The starting design is an antibody Fv that lies against a largely helical face of the bacterial ribonuclease VapC, making nearly all its contacts through VH. All structures and binding effects described here are model predictions, not experimental findings.

Target: MIVADTSVAVAGFARWHEWHAAARVALREGARLVAHSALETYSVLTRLPPPNRVSGVAVRDYLERSFSDSYLTLRPRDQRLLVPRLVELEVAGGAVYDALIALTAASAGASLLTCDRRARETYQRCGVDAHLLGR

Starting design: VH: QVQLQESGPGLVAPSQSLSITCTVSGFSSIFDTVNWVRQPPGKGLEWLGMILDGGLTKYNSALKSRLSISKDNSKSQVFLKMNSLHTDDTARYYCARSEASYIDYWGQGTTLTVSS VL: DIVLTQSPASLSASVGETVTITCRASGNIGSYLAWYQQKQGKSPQLLVYYASSLADGVPSRFSGSGSGTQYSLKINSLQPDDFGSYYCQHYLFTPRTFGGGTKLEIK

Predicted structure:
């Protein structure tokens, strides 16, 4: 199972993105999405500067067409363990959302695709099998 | 059911290295963590370190230059290695599971004697 | 590193008595404290986590309390099976540390 992070989902929508073509291939090959990444994709695309800003309807339609399976989540019991684990991982601030995505993917036994080099340290700390897109 | 069992050499000479194996079963989550704890004869418990499911390790500050914790997921085994043994390293060595950061399951322990 | 100071180091008591063991932390540990019981020749067993929550199967005569830097384990109506050693441990962050232990002996 392959999971796309938010950076790959955004690249799969944004035709101007340098990784758009590679992201489209991953999505067509059945990459899954963590529920939090769907929310982040909506947030990122609807907040872009004006010539690139996307309507909420357009993002909804994109997510429905691209990710036909249910989104991945942590079980409620595992969700309660997330913050204790973040302390052990020494992950704080904005990086906590990258850790949630990574741990959700790892809990499902999935590999993670990303085009965000800045998330790499957090993914490595979480121990998810993460790969940069286009390599 | 969560189970942990330690196995080690029993007797080792000073200046040699220790390797103790913890065989685990019944771990159902990536939130399962293996801890190492030792207890010298007649003394208290000393936390040595831990390894998270993803492989990140943490160590006792005083001992970390001599300790290494690793694992082999294909064998469900966790390893404690300790270099430059002294007679003061004579102790019972435990592996133990934590999930929400506190230990809730302990192995039976294995005794290490460091003597010439 | 957080230092946990247990007192007393040893305690003699009779069956039926109530005893209290204390654990003082060198810094605030936010109730991230566990208590363990170790009977002679056996592995430790969890009694209490998060300062006051009883582990499954632990009799209600055990209770934990405290916050910040001061914590206690209380054992009401001691039974013969309660004699042994007791350890506190913090788990706020790493490294984890144990208290020095309290040996509870039959009088």
């Amino acid at each position: 199972m392959i999971v796309a992070d938010t950076s790959v989902a955004v690249a799969g929508f944004a035709r101007w993105h340098e990784w758009h073509a590679a992201a489209r291939v991953a999505l067509r090959e059945g990459a899954r999405l963590v529920a939090h990444s769907a929310l982040e994709t909506y947030s990122v695309l609807t907040r872009l500067p004006p010539p690139n800003r996307v309507s909420g309807v357009a993002v909804r339609d994109y997510l429905e067409r691209s990710f036909s399976d249910s989104y991945l989540t942590l079980r409620p019991r595992d969700q309660r363990l997330l913050v204790p684990r973040l302390v052990e991982l020494e992950v704080a601030g904005g990086a906590v959302y990258d850790a949630l995505i990574a741990l959700t993917a790892a809990s499902a036994g999935a590999s993670l695709l990303t085009c965000d080099r800045r998330a790499r340290e957090t993914y490595q700390r979480c121990g998810v099998d993460a790969h940069l897109l286009g390599r | 059911q969560v189970q942990l069992q330690e196995s080690g050499p029993g007797l080792v000479a000073p200046s040699q290295s220790l390797s103790i194996t913890c065989t685990v079963s019944g771990f159902s989550s990536i939130f399962d963590t293996v801890n190492w704890v030792r207890q010298p004869p007649g003394k208290g418990l000393e936390w040595l370190g831990m390894i998270l499911d993803g492989g990140l390790t943490k160590y006792n500050s005083a001992l970390k230059s001599r300790l290494s914790i690793s694992k082999d997921n294909s064998k469900s085994q966790v390893f404690l290695k300790m270099n430059s043994l002294h007679t003061d390293d004579t102790a019972r060595y435990y592996c133990a599971r934590s999930e929400a950061s506190y230990i809730d399951y302990w192995g039976q322990g294995t005794t290490l004697t460091v003597s010439s | 590193d957080i230092v946990l100071t247990q007192s007393p180091a040893s305690l003699s008591a009779s069956v039926g008595e109530t005893v209290t063991i204390t654990c003082r932390a060198s810094g605030n540990i936010g109730s991230y404290l566990a208590w363990y019981q170790q009977k002679q020749g056996k592995s430790p067993q969890l009694l209490v986590y998060y300062a006051s929550s009883l582990a499954d199967g632990v009799p209600s005569r055990f209770s934990g309390s405290g916050s910040g830097t001061q914590y206690s384990l209380k054992i009401n109506s001691l039974q013969p099976d309660d004699f042994g050693s007791y350890y506190c441990q913090h788990y706020l962050f790493t490294p984890r540390t144990f208290g020095g232990g309290t040996k509870l002996e039959i009088k």

Numbering is sequential along each chain. Antibody residues are labelled VH or VL, and all others belong to the target. CDR-H1 surrounds Arg85, CDR-H2 covers Leu89, and CDR-H3 reaches Arg77 and Leu81, while Glu88 is shared between the two antibody chains. Each variant is built on and compared with the incumbent, the best design so far.

The first variant has leucine in place of VH Ile30, a CDR-H1 residue that packs against Leu103, Ala106 and Ser107 and hydrogen-bonds through its backbone to Arg85. The result is a large predicted loss. Leucine keeps most of these contacts but misses Leu103, and VH Phe31 loses Leu74. The two side chains are isomers, so the position of the branch probably governs the fit.

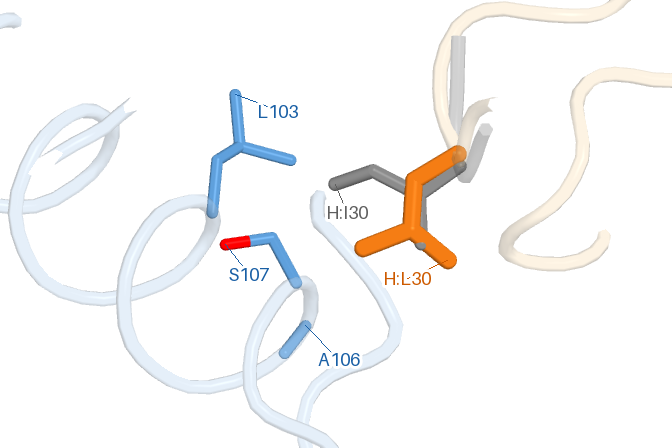
Leucine in place of VH Ile30 near Leu103, Ala106 and Ser107, with the old side chain gray, the new one orange and target residues blue. Only one of the repeated predictions is pictured each time, with dashes for its possible hydrogen bonds; a bond that most other predictions lack is treated as absent in the text.

The next variant puts tyrosine in place of VH Phe31, which lies against Leu74, Asp78, Leu81, Leu82 and Arg85, and proline in place of VH Gly54, which grazes Cys126 and Gly127 from CDR-H2. Together they bring a large predicted loss. Tyrosine hydrogen-bonds to the Asp78 backbone and gains Leu103 but leaves Leu74 and Leu82, while proline presses against Cys126 and Gly127. Either a hydroxyl among leucines or a stiffened loop could be responsible.

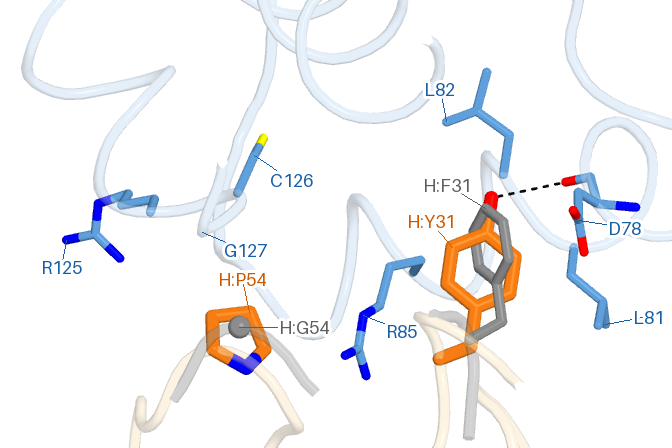
Tyrosine in place of VH Phe31 and proline in place of VH Gly54, with Asp78, Leu81, Leu82, Arg85, Cys126 and Gly127.

Tyrosine in place of VH Ser101 and proline in place of VL Arg96 alter two partners of Glu88, held by a hydrogen bond and a salt bridge respectively. The predicted loss is large, and the complex cannot be placed reliably. Crowding and the removal of polar partners are both plausible causes.

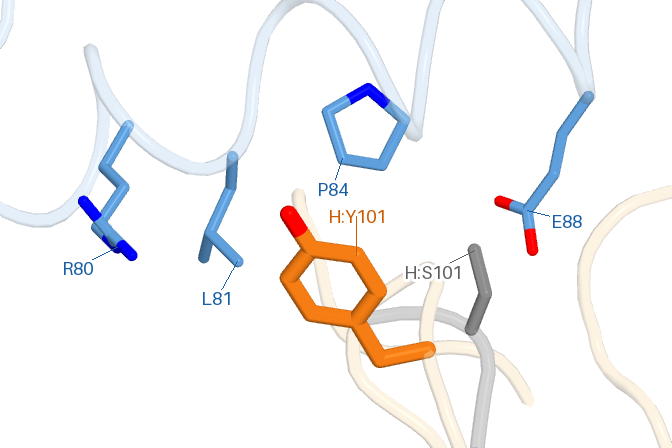
Tyrosine in place of VH Ser101, beside Leu81, Pro84 and Glu88.

Also in CDR-H3, tyrosine is tried in place of VH Ala100, which only brushes Leu81. A large predicted loss follows, with no dependable binding arrangement. The space beside the target helix may be too shallow for a ring.

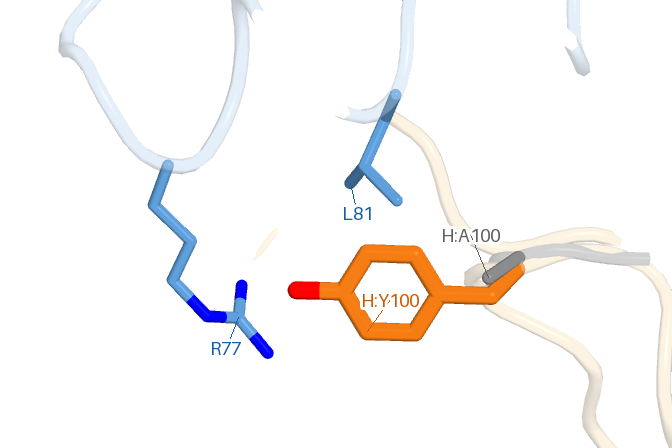
Tyrosine in place of VH Ala100, overlaid on the incumbent's pose near Arg77 and Leu81.

Another variant combines tyrosine in place of VH Asp32, at the fringe of Arg85, with glycine in place of VH Ser101, the hydrogen-bond partner of Glu88. It gives a predicted loss. Glycine scarcely reaches Glu88, and VH Met50 also leaves that residue. Arg85 gains a backbone hydrogen bond from VH Tyr32 and a salt bridge with VH Asp53, but VH Ile30 loses both Arg85 and Leu103. This rearrangement may cost more than it supplies.

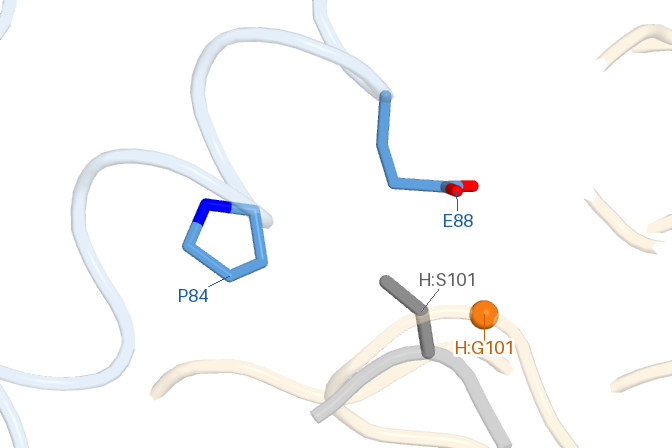
Glycine in place of VH Ser101, beside Pro84 and Glu88.

Phenylalanine in place of VH Gly54 adds a ring where the loop just skims Cys126 and Gly127. The outcome is a predicted loss. The ring packs against both residues and Leu89, but VH Leu52 and VH Leu56 lose their hold on Leu89, suggesting that it displaces better-fitting contacts.

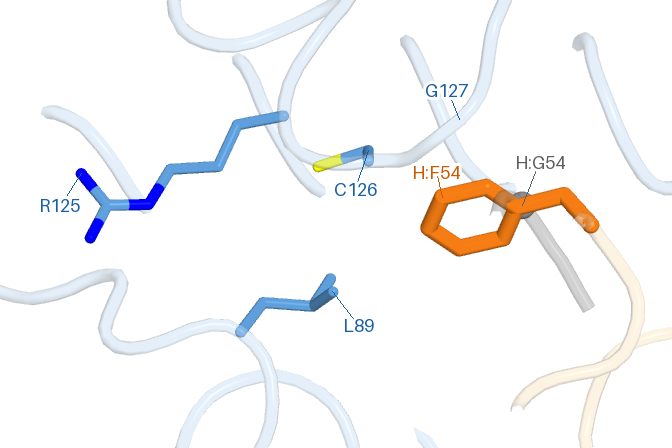
Phenylalanine in place of VH Gly54, with Leu89, Arg125, Cys126 and Gly127.

In CDR-L3, tyrosine in place of VL Arg96 removes the salt bridge with Glu88. This yields a predicted gain, and the variant becomes the incumbent. Tyrosine hydrogen-bonds to Glu88 instead. A rigid, neutral side chain may be less costly to bury here than a flexible, charged one.

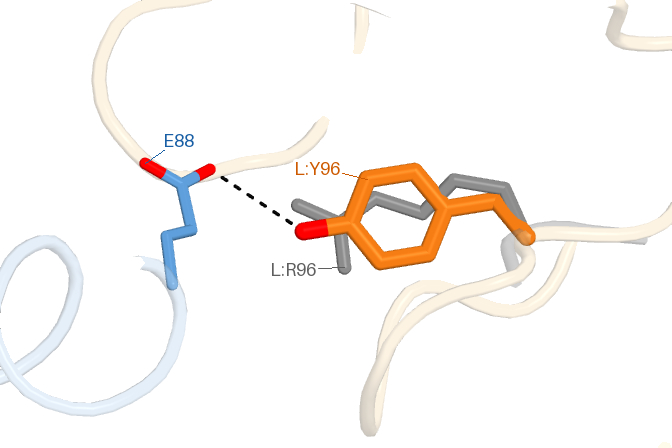
Tyrosine in place of VL Arg96, facing Glu88.

With VL Tyr96 carried forward, glutamine is tested in place of VH Leu56, which rests on Leu89. The predicted loss is large. Glutamine still touches Leu89 and adds hydrogen bonds to the backbone of Arg125 and Cys126. These apparently do not make up for losing a compact, branched partner for Leu89.

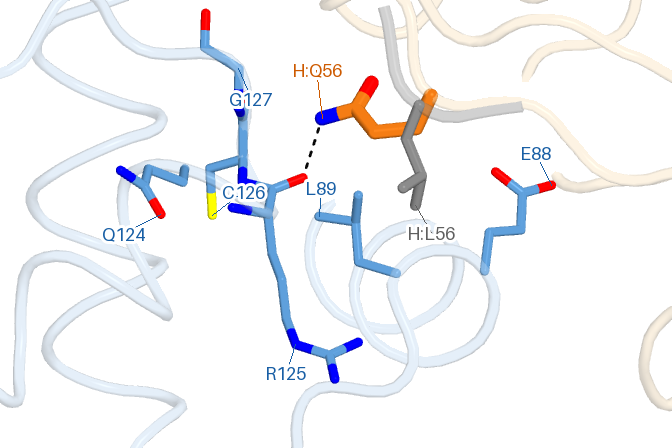
Glutamine in place of VH Leu56, with Leu89, Arg125 and Cys126.

Methionine in place of the same VH Leu56 is then paired with threonine in place of VH Ser29, which lightly touches Arg75 and Asp78. This variant suffers a large predicted loss. Threonine packs against Asp78, and methionine spans Leu89 and Arg125. A longer, more flexible side chain at VH position 56 may again be the problem, though the threonine could contribute.

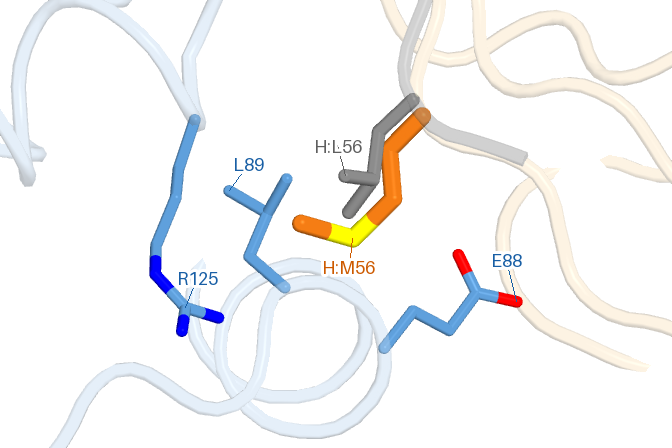
Methionine in place of VH Leu56, with Glu88, Leu89 and Arg125.

In the incumbent, VH Phe31 contacts Leu74, Asp78, Leu81, Arg85 and Leu103, while VH Lys58 pairs with Glu90 and hydrogen-bonds to the Glu88 backbone. Methionine in place of the former and arginine in place of the latter leave predicted binding about unchanged, so the incumbent stays. Methionine gives up Leu74 and Leu103, and VH Ser101 loses its bond to Glu88. Arginine keeps the lysine's interactions and adds packing on Glu90, while VH Ser28 and VH Ser29 gain hydrogen bonds to Arg75 and Asp78. The changes may offset one another.

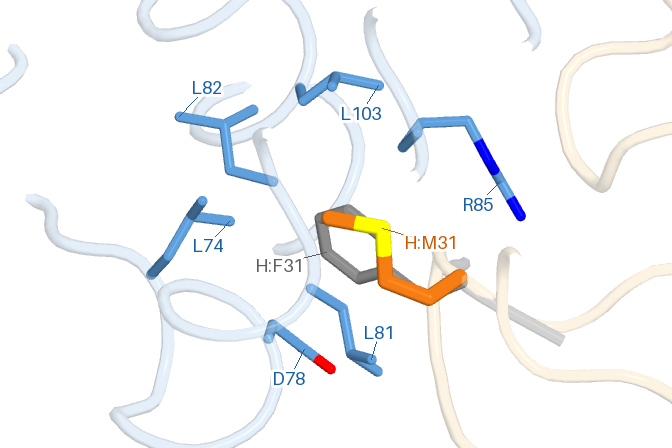
Methionine in place of VH Phe31, among Leu74, Asp78, Leu81, Leu82, Arg85 and Leu103.

Leucine in place of VH Phe31 probes the same leucine-lined patch with a single replacement. It produces a large predicted loss and no trustworthy pose. Given the methionine variant, leucine may lack the reach or flexibility to stand in for the ring.

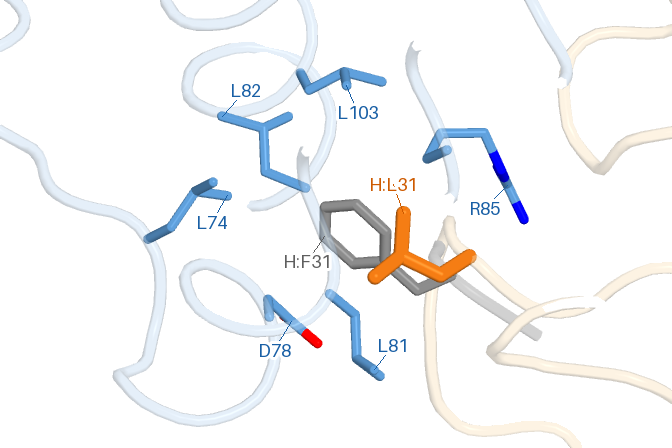
Leucine in place of VH Phe31, among Leu74, Asp78, Leu81, Leu82, Arg85 and Leu103.

Glutamine in place of VH Asp32 removes a negative charge on the margin of Arg85. There is no appreciable predicted change, and it is not retained. Glutamine only skirts Arg77 and Arg85, so the charge seems dispensable. The hydrogen bonds from VH Ser28 and VH Ser29 reappear without evident benefit.

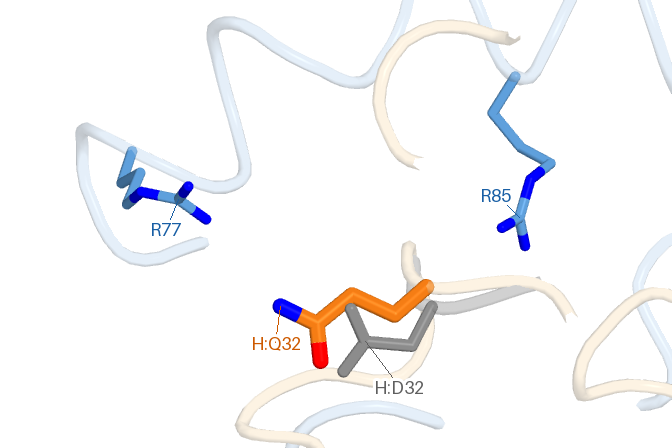
Glutamine in place of VH Asp32, near Arg77 and Arg85.

A further CDR-H1 variant has threonine in place of VH Ser28 and glutamate in place of VH Asp32, which make glancing contact with Arg75 and Arg85 respectively. A predicted gain makes it the incumbent, with both replacements kept. The threonine backbone hydrogen-bonds to Arg75, VH Ser29 bonds to Asp78 and VH Ala100 packs on Pro84, while glutamate stays peripheral and VL Tyr96 loses its bond to Glu88. Similar additions appeared in neutral variants, so the contacts do not fully explain the gain, and neither replacement can be credited alone.

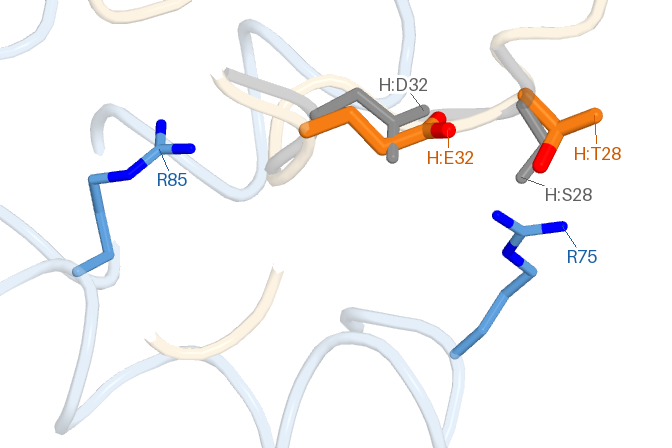
Threonine in place of VH Ser28 and glutamate in place of VH Asp32, with Arg75 and Arg85.

Lysine in place of VH Ile30 brings a charge to the contact with Leu103, Ala106 and Ser107. The model returns a large predicted loss and cannot settle on a pose. Lysine probably matches neither the shape nor the mostly nonpolar character of this site.

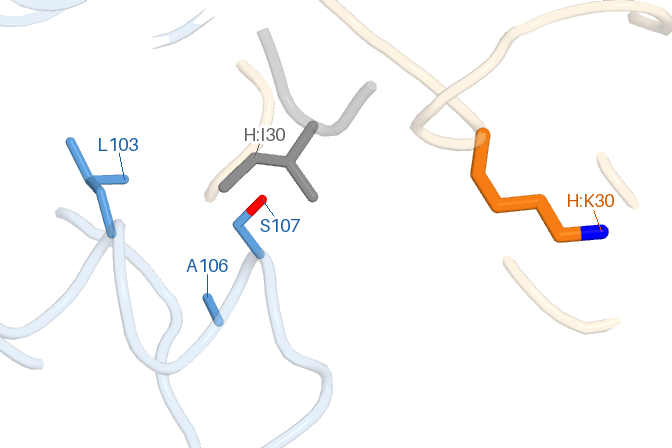
Lysine in place of VH Ile30, overlaid on the incumbent's pose near Leu103, Ala106 and Ser107.

Valine in place of VH Thr33 and threonine in place of VH Ser101 change residues that hydrogen-bond to Arg85 and Glu88 respectively. The pair shows a predicted loss. Both bonds disappear, as does the packing of VH Ala100 on Pro84. Valine has no hydroxyl to offer Arg85, and threonine's added methyl may fit poorly.

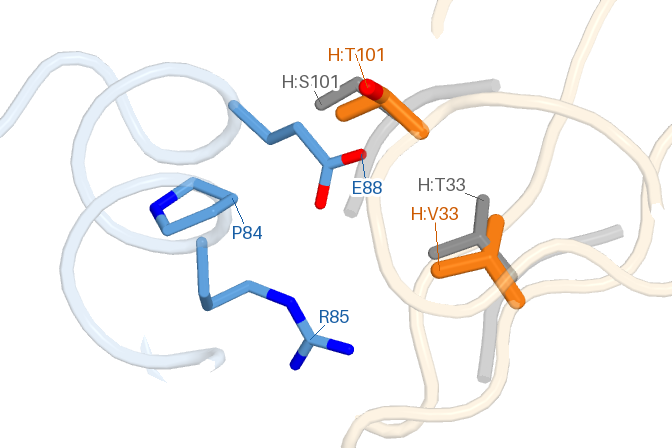
Valine in place of VH Thr33 and threonine in place of VH Ser101, with Pro84, Arg85 and Glu88.

Glycine in place of VH Ser101 is now tested alone, removing the hydroxyl that bonds to Glu88. Predicted binding is essentially level, and serine stays. Glycine hardly contacts Glu88, so that bond appears expendable. This casts suspicion on VH Tyr32 and VH Val33 in the earlier paired losses, although the backgrounds or accompanying side chains differ.

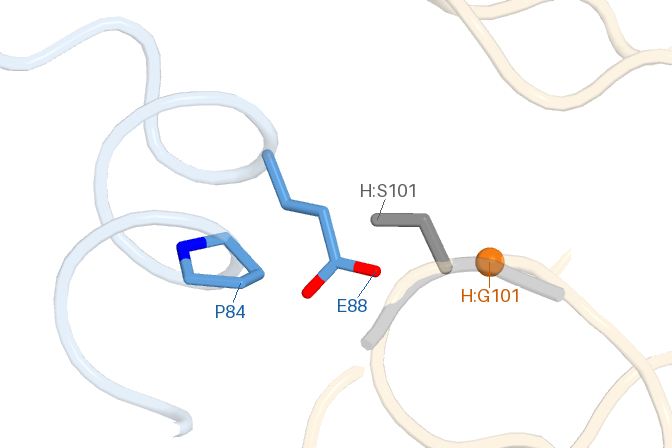
Glycine in place of VH Ser101, with Pro84 and Glu88.

Proline in place of VL Thr94 alters a CDR-L3 residue with no consistent target contact. The variant achieves a predicted gain and becomes the incumbent. Proline itself only grazes Glu88, but VL Tyr96 regains its hydrogen bond to Glu88 and packs against it, while VH Ala100 leaves Pro84. Proline may stiffen the loop in a shape that presents the tyrosine well.

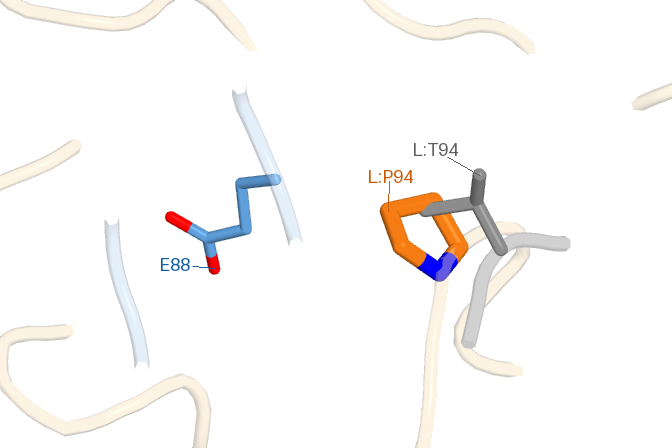
Proline in place of VL Thr94, near Glu88.

This design is the best overall, with a confidently modelled interface and a large predicted gain over the start. It carries four replacements: VH Thr28, VH Glu32, VL Pro94 and VL Tyr96.

Final design: VH: QVQLQESGPGLVAPSQSLSITCTVSGFTSIFETVNWVRQPPGKGLEWLGMILDGGLTKYNSALKSRLSISKDNSKSQVFLKMNSLHTDDTARYYCARSEASYIDYWGQGTTLTVSS VL: DIVLTQSPASLSASVGETVTITCRASGNIGSYLAWYQQKQGKSPQLLVYYASSLADGVPSRFSGSGSGTQYSLKINSLQPDDFGSYYCQHYLFPPYTFGGGTKLEIK

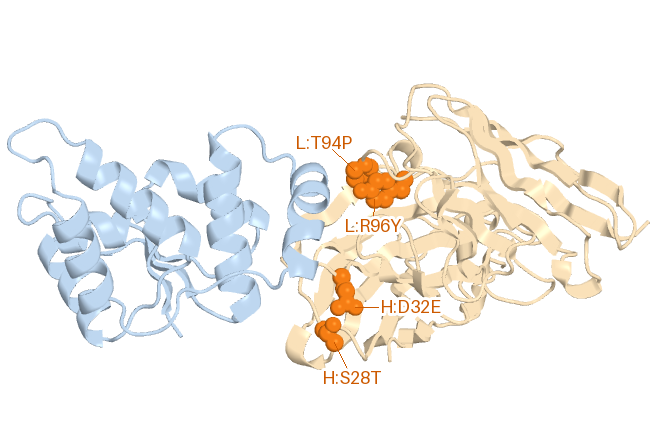
The final complex, with the target pale blue, the antibody pale orange and side chains that differ from the start as orange spheres.

Against this face of VapC, the predictions favor closely fitted hydrophobic side chains: isoleucine at VH position 30 against Leu103, phenylalanine at VH position 31 beside Leu74 and Leu81, and leucines at VH positions 52 and 56 over Leu89. Polar contacts surround them, with VH Thr33 on Arg85, VH Glu99 on Arg77 and a basic residue at VH position 58 on Glu90. Glu88 is predicted to be better served by VL Tyr96, supported by VL Pro94, than by arginine, and VH Thr28 with VH Glu32 is favored as a pair. The predictions argue against bulky rings at VH positions 54 and 100, and probably 32 and 101, against lysine at VH position 30, and against trading well-fitted hydrophobic packing for extra hydrogen bonds.